Client: My target is a Streptomyces ANTAR domain-containing protein: MTDDHVHAIQSLAHELARAGDAGAAARNALTSTVDLAKNGEPDTATDDLCHVIAWFRIELTTAQRAELSRLARALGVDDLVDEAGRPTPTWPHRDEPTPGLDTGSI

The starting minibinder is: MRREAEERERRLEALIRRVEERLRDHYRKRIRFAMELAEQGNEREARYYFDFIEDSLGRAIRRYERRLRRAR

Where do they meet?

Consultant: Mostly along target helices. On binder helix 3, Phe52 nestles among target Ala29, His51, Val52, Trp55 and Phe56, while Arg63 pairs with target Asp47. On binder helix 2, Arg22, Lys29 and Arg30 form salt bridges with target Glu41, Asp35 and Asp48, respectively. All structures and binding changes here are computed predictions, unconfirmed by measurement. Each trial mutates the best binder so far, called the reference.

Client: What do L37A and F52Y do?

Consultant: They are predicted to destabilize the complex. Binder Leu37 only grazes target Ala25, whereas Phe52 occupies a largely hydrophobic pocket that may not suit a hydroxyl. The variant cannot be placed reliably, so that explanation is tentative.

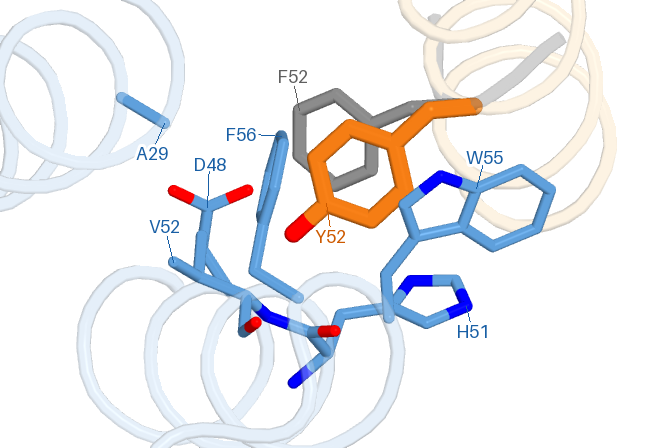
F52Y overlaid on the earlier pose, with the old side chain gray, the new orange, and target residues, including Val52 and Trp55, blue. These views use one predicted model apiece and draw its polar contacts as dashes; some don't hold up in repeat predictions, and the text doesn't count them.

Client: And L23N with R30D?

Consultant: Predicted stability is about unchanged, so the start remains the reference. Binder Asp30 loses arginine's salt bridge to target Asp48 but hydrogen-bonds to Ser32. Binder Asn23 adds a bond to target Asn39, perhaps compensating.

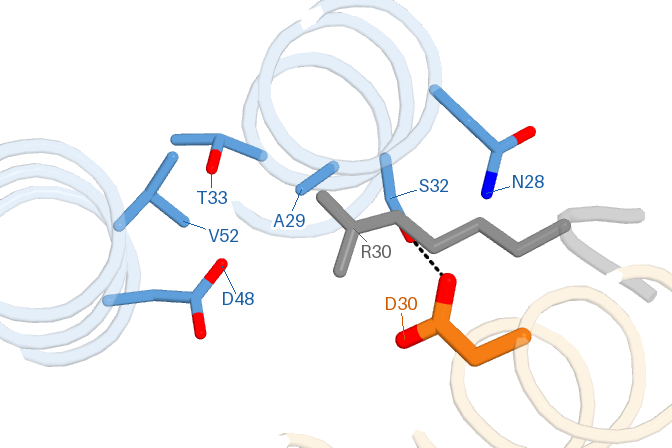
R30D beside target Ser32 and Asp48.

Client: What about F33W with F52L?

Consultant: They too leave predicted stability level. The binder shifts, and its smaller Leu52 loses target Ala29, Val52 and Phe56. Its larger Trp33 reaches target Ala29 and Trp55, possibly replacing some hydrophobic packing.

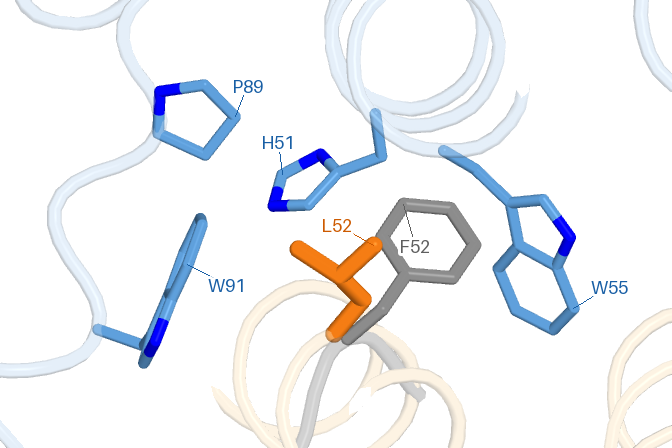
F52L near target His51 and Trp55, with the old binder overlaid on the new pose.

Client: How do R11E and H26E fare?

Consultant: They are predicted to stabilize the complex greatly, and both enter the reference. Binder position 26 trades its hydrogen bond to target Ser32 for one to Asn39, despite the like-charged Asp35 nearby. Binder Leu23 and Tyr27 settle against target Asn39 and Leu36, respectively, suggesting a better-seated helix 2. Binder position 11 makes no lasting contact, but neither mutation is tested alone.

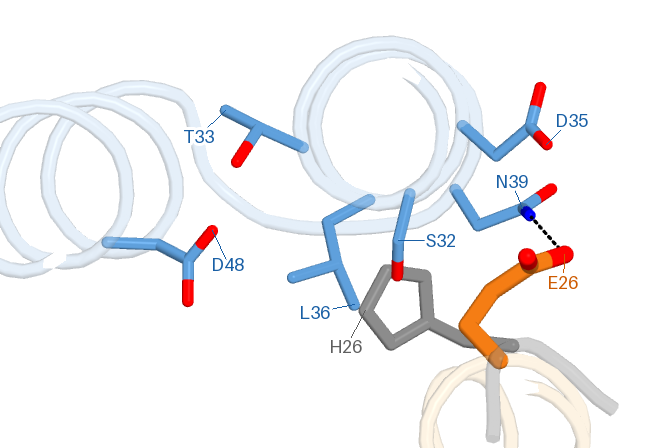
H26E among target Ser32, Asp35, Leu36 and Asn39.

Client: What happens with K29R and F52Y?

Consultant: Strong destabilization is predicted. Binder Arg29 gains a salt bridge to target Asp35, and Tyr52 bonds to target Asp48 but loses Phe56. The recently gained helix 2 packing also disappears. New polar bonds apparently need not repay lost packing.

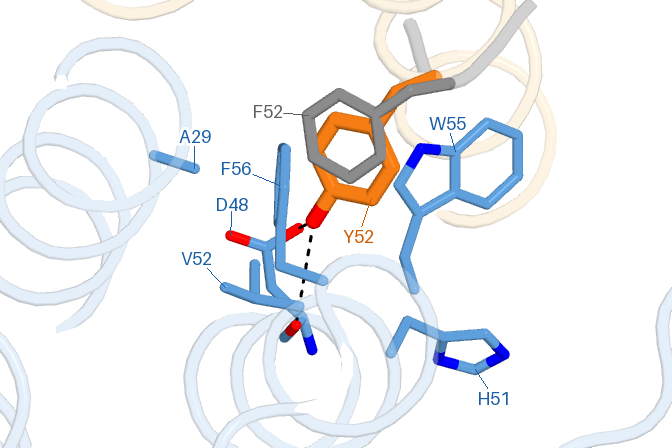
F52Y with target Asp48, Trp55 and Phe56.

Client: And Y27P with E45H?

Consultant: This pair is predicted to destabilize the complex. Binder His45 finds target Ile106, but Pro27 gives up tyrosine's contact with target Leu36. Proline also lacks a backbone hydrogen-bond donor and may distort helix 2.

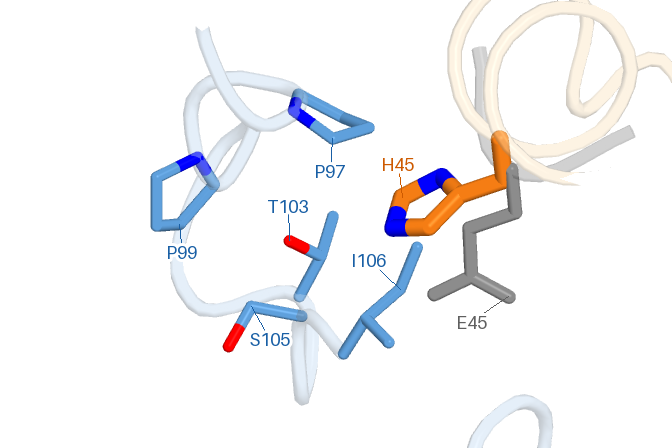
E45H near target Ser105 and Ile106.

Client: What do R30G and D55N do?

Consultant: They are predicted to destabilize it severely. Glycine removes binder Arg30's bonds to target Ala29, Ser32, Thr33 and Asp48, and may loosen the helix. Binder Asn55 loses aspartate's hydrogen bond to target His51, and the binder repositions.

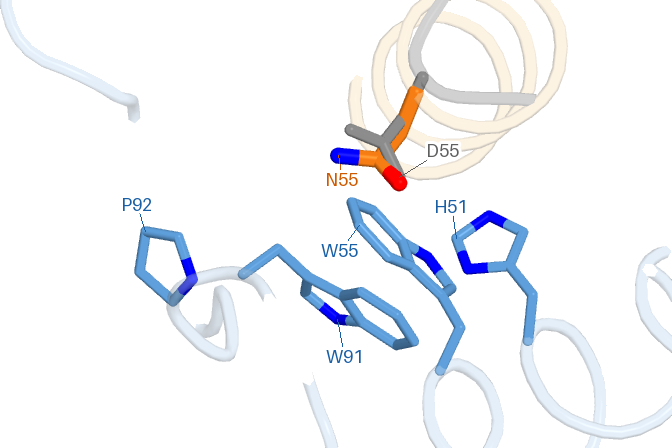
D55N with target His51, Trp55 and Trp91.

Client: How about E26R with R30Y?

Consultant: The prediction is a large destabilization. The mutations reverse the charge facing target Asn39 and remove the binder's positive partner for target Asp48. No dependable arrangement emerges, so the new contacts are unknown.

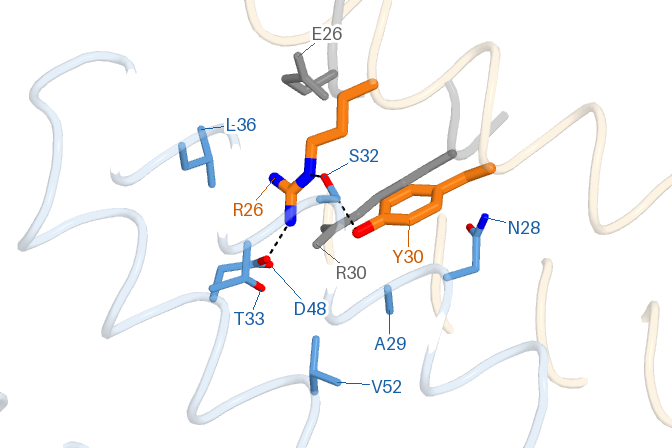
R30Y and E26R with target Ser32, Leu36 and Asp48.

Client: And R22K with S56D?

Consultant: Neither stabilization nor destabilization is predicted. Binder Lys22 loses arginine's bond to the target Asn39 backbone. Binder Asp56 gains one to target His51 but approaches the negative Asp48, so the effects may cancel.

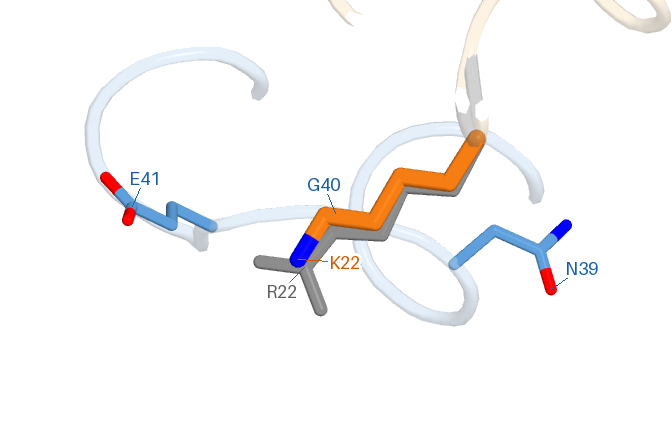
R22K beside target Asn39, Gly40 and Glu41.

Client: What comes of F33T and R59L?

Consultant: They are predicted to destabilize the complex sharply. Binder Thr33 bonds to target Asn28 but loses the ring's coverage of Ala24 and Ala25. Binder Leu59 rests against target His51 and Trp91, yet cannot reproduce arginine's polar bonds to Asp47 and Thr90.

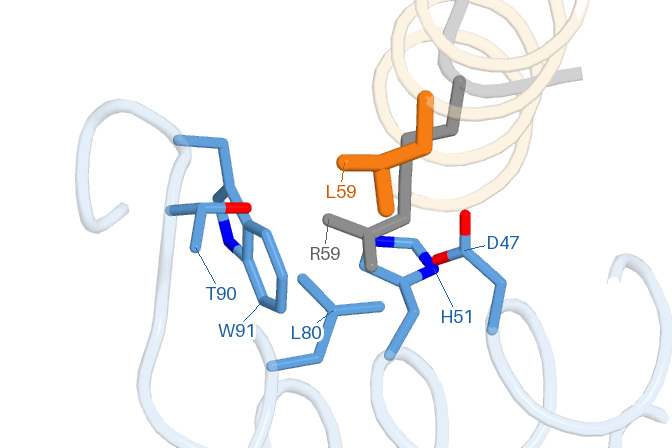
R59L with target Asp47, His51, Thr90 and Trp91.

Client: And the trial with R59K and R63Q?

Consultant: Destabilization is predicted. Binder Lys59 keeps the salt bridge to target Asp47 but loses Thr90. The binder's neutral Gln63 replaces salt bridges to target Asp43 and Asp47 with a hydrogen bond to Asp47, suggesting this acidic patch prefers positive charge.

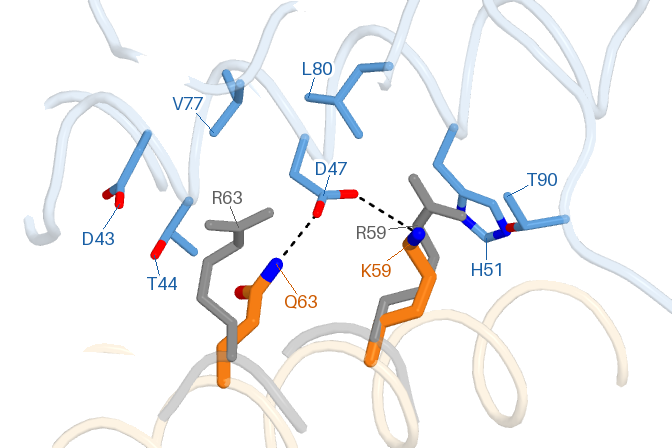
R59K and R63Q with target Asp43, Asp47 and Thr90.

Client: What about R30Q with D51P?

Consultant: Together they are predicted to destabilize the complex. Binder Gln30 holds target Ser32 but loses Ala29, Thr33 and the Asp48 salt bridge. Binder Pro51 touches target Trp55 just as aspartate does, though it may strain helix 3.

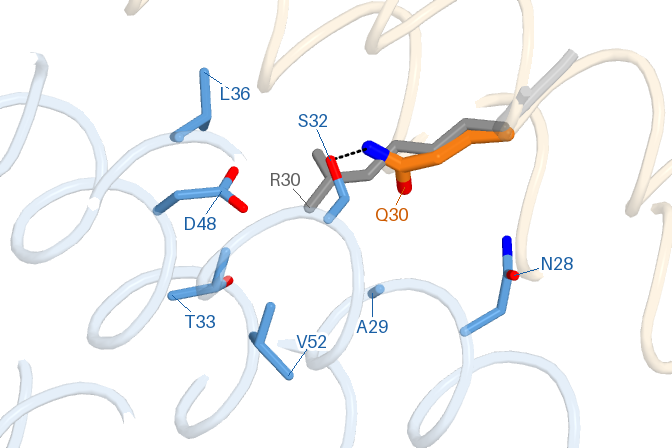
R30Q near target Ser32, Thr33 and Asp48.

Client: How do F33K and Y48W fare?

Consultant: The complex is predicted to be destabilized. Binder Trp48 keeps tyrosine's packing around target Trp55 and adds Glu96. Binder Lys33, however, loses target Ala24 and Ala25, nonpolar surfaces that probably suit a ring better.

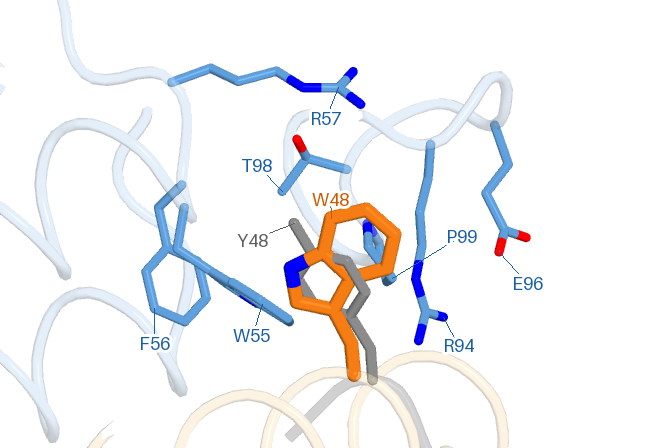
Y48W with target Trp55, Phe56 and Glu96.

Client: And E45R with D55E?

Consultant: Predicted stability holds about steady. Binder Arg45 newly bonds to the target backbone at Leu101, Asp102 and Ser105. Binder Glu55 exchanges target Trp55 for Trp91 and loses the hydrogen bond to His51. The contacts do not clearly explain the tie.

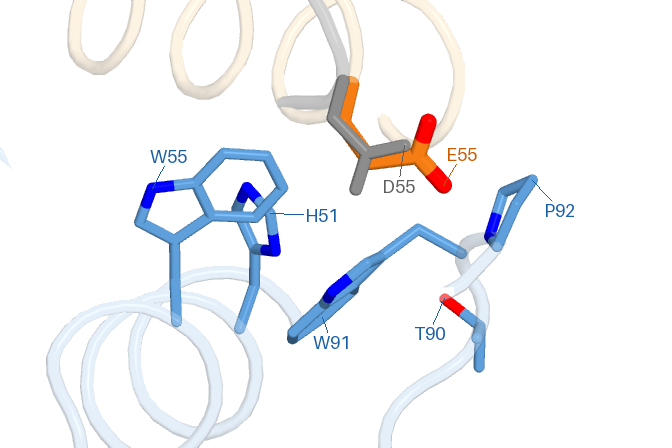
D55E beside target His51, Trp55 and Trp91.

Client: What do R22A and F52M do?

Consultant: They are predicted to destabilize the complex greatly. Binder Ala22 loses the bond to the target Asn39 backbone. As the binder shifts, its Met52 leaves target Ala29, Val52 and Phe56 and meets Trp91; a flexible chain may fill the pocket less well.

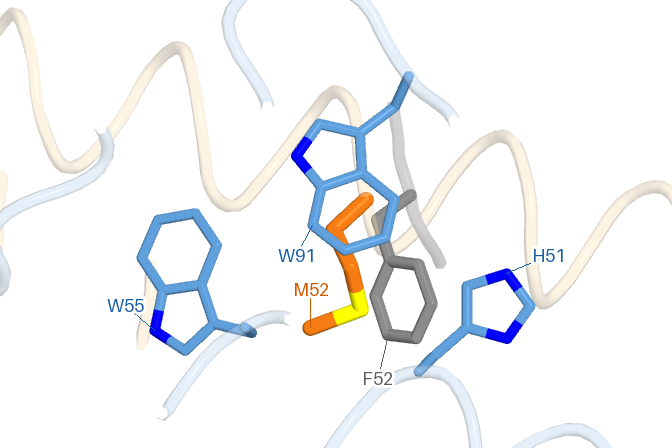
F52M near target His51, Trp55 and Trp91, with the old binder overlaid on the new pose.

Client: What about E26Q with Y48M?

Consultant: Again, strong destabilization is predicted. Binder Gln26 stays against target Asp35 and Leu36 but loses the Asn39 bond. Binder Tyr48 bonds to the target Trp55 backbone and lies against Trp55, Phe56, Thr98 and Pro99, a surface methionine merely brushes.

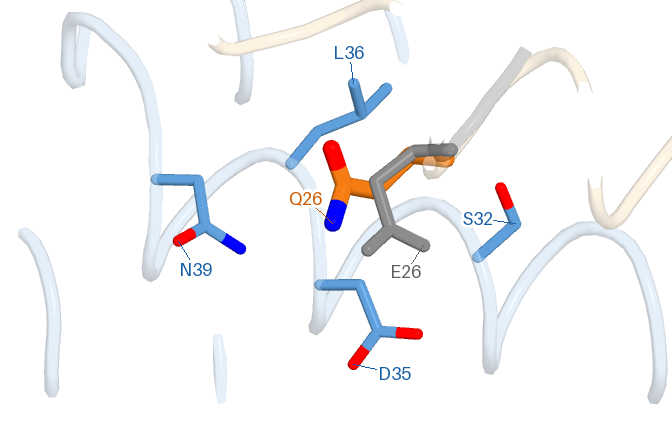
E26Q with target Asp35, Leu36 and Asn39.

Client: And E20D with G58L?

Consultant: These are predicted to stabilize the complex, and both join the reference. The shorter Asp20, in a binder loop, no longer approaches target Glu41, possibly easing repulsion. Binder Leu58 reaches target Pro92, which glycine does not, and may also firm up helix 3. Either mutation could be responsible.

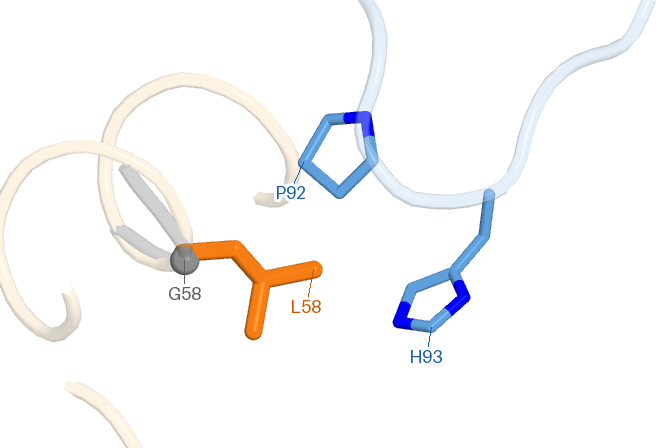
G58L beside target Pro92 and His93.

Client: What happens with Y48F and F52P?

Consultant: They are predicted to destabilize the complex heavily. Without the hydroxyl, binder Phe48 loses its hydrogen bonding to target Trp55. Binder Pro52 abandons target Ala29, His51, Val52 and Phe56, and may kink its helix.

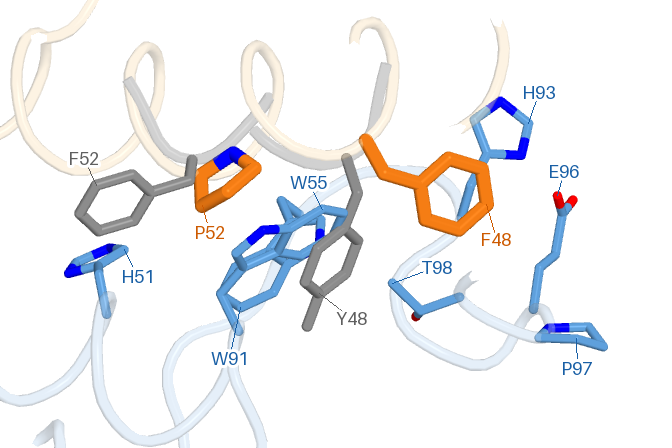
Y48F and F52P near target Trp55, Trp91 and Glu96, with the old binder overlaid on the new pose.

Client: And D55E with S56A?

Consultant: Stabilization is predicted, making this the reference. Binder Glu55 keeps target Trp91 and gains His51, giving up Trp55, Pro92 and a salt bridge to Arg94. Binder Ala56 replaces a serine that hardly engages the target, and the backbones of binder Ala56 and Phe52 now bond to target His51. Alanine's helix preference may help, but D55E's earlier tie involves a different partner and reference, so credit remains unassigned.

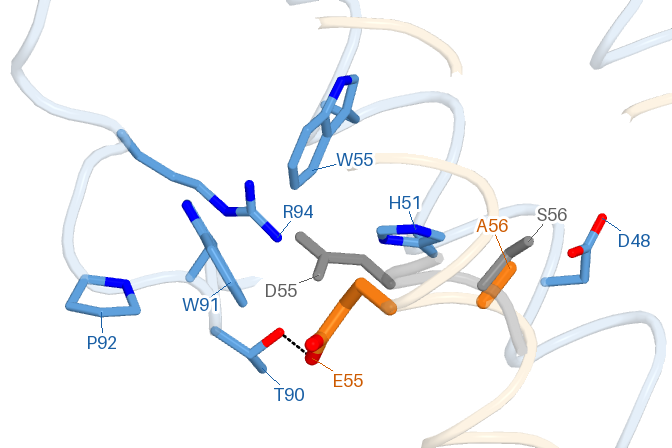
D55E and S56A with target His51, Trp91 and Arg94.

Client: Which design is best overall?

Consultant: The one carrying R11E, E20D, H26E, D55E, S56A and G58L, together predicted to stabilize the complex greatly relative to the start: MRREAEERERELEALIRRVDERLRDEYRKRIRFAMELAEQGNEREARYYFDFIEEALLRAIRRYERRLRRAR

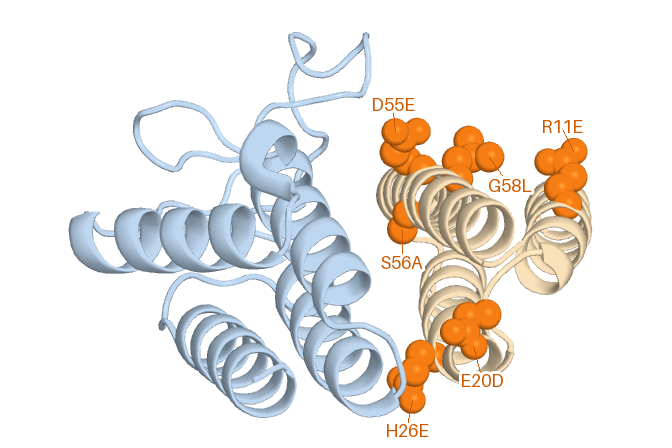
The final complex, with the target pale blue, the binder pale orange and side chains that differ from the start as orange spheres.

Client: What does this target want from a binder?

Consultant: The predictions favor an aromatic core on the binder: Phe52 in the pocket by target Val52, Tyr48 against target Trp55, and Phe33 and Tyr49 over target Ala25 and Asn28. Around it, they favor binder arginines at 30, 59 and 63, facing target Asp48, Asp47 and Asp43. The best design also has Glu26 beside target Leu36, Glu55 and a small Ala56 by target His51, plus Asp20 and Leu58, although these all arrive in paired mutations.

The predictions disfavor helical prolines, tyrosine at binder position 52, and most pairs that strip out the core rings or those arginines. R30D and F52L are tolerated in the starting design, each beside a possibly compensating mutation. Elsewhere, added contacts seldom make up for a disturbed core.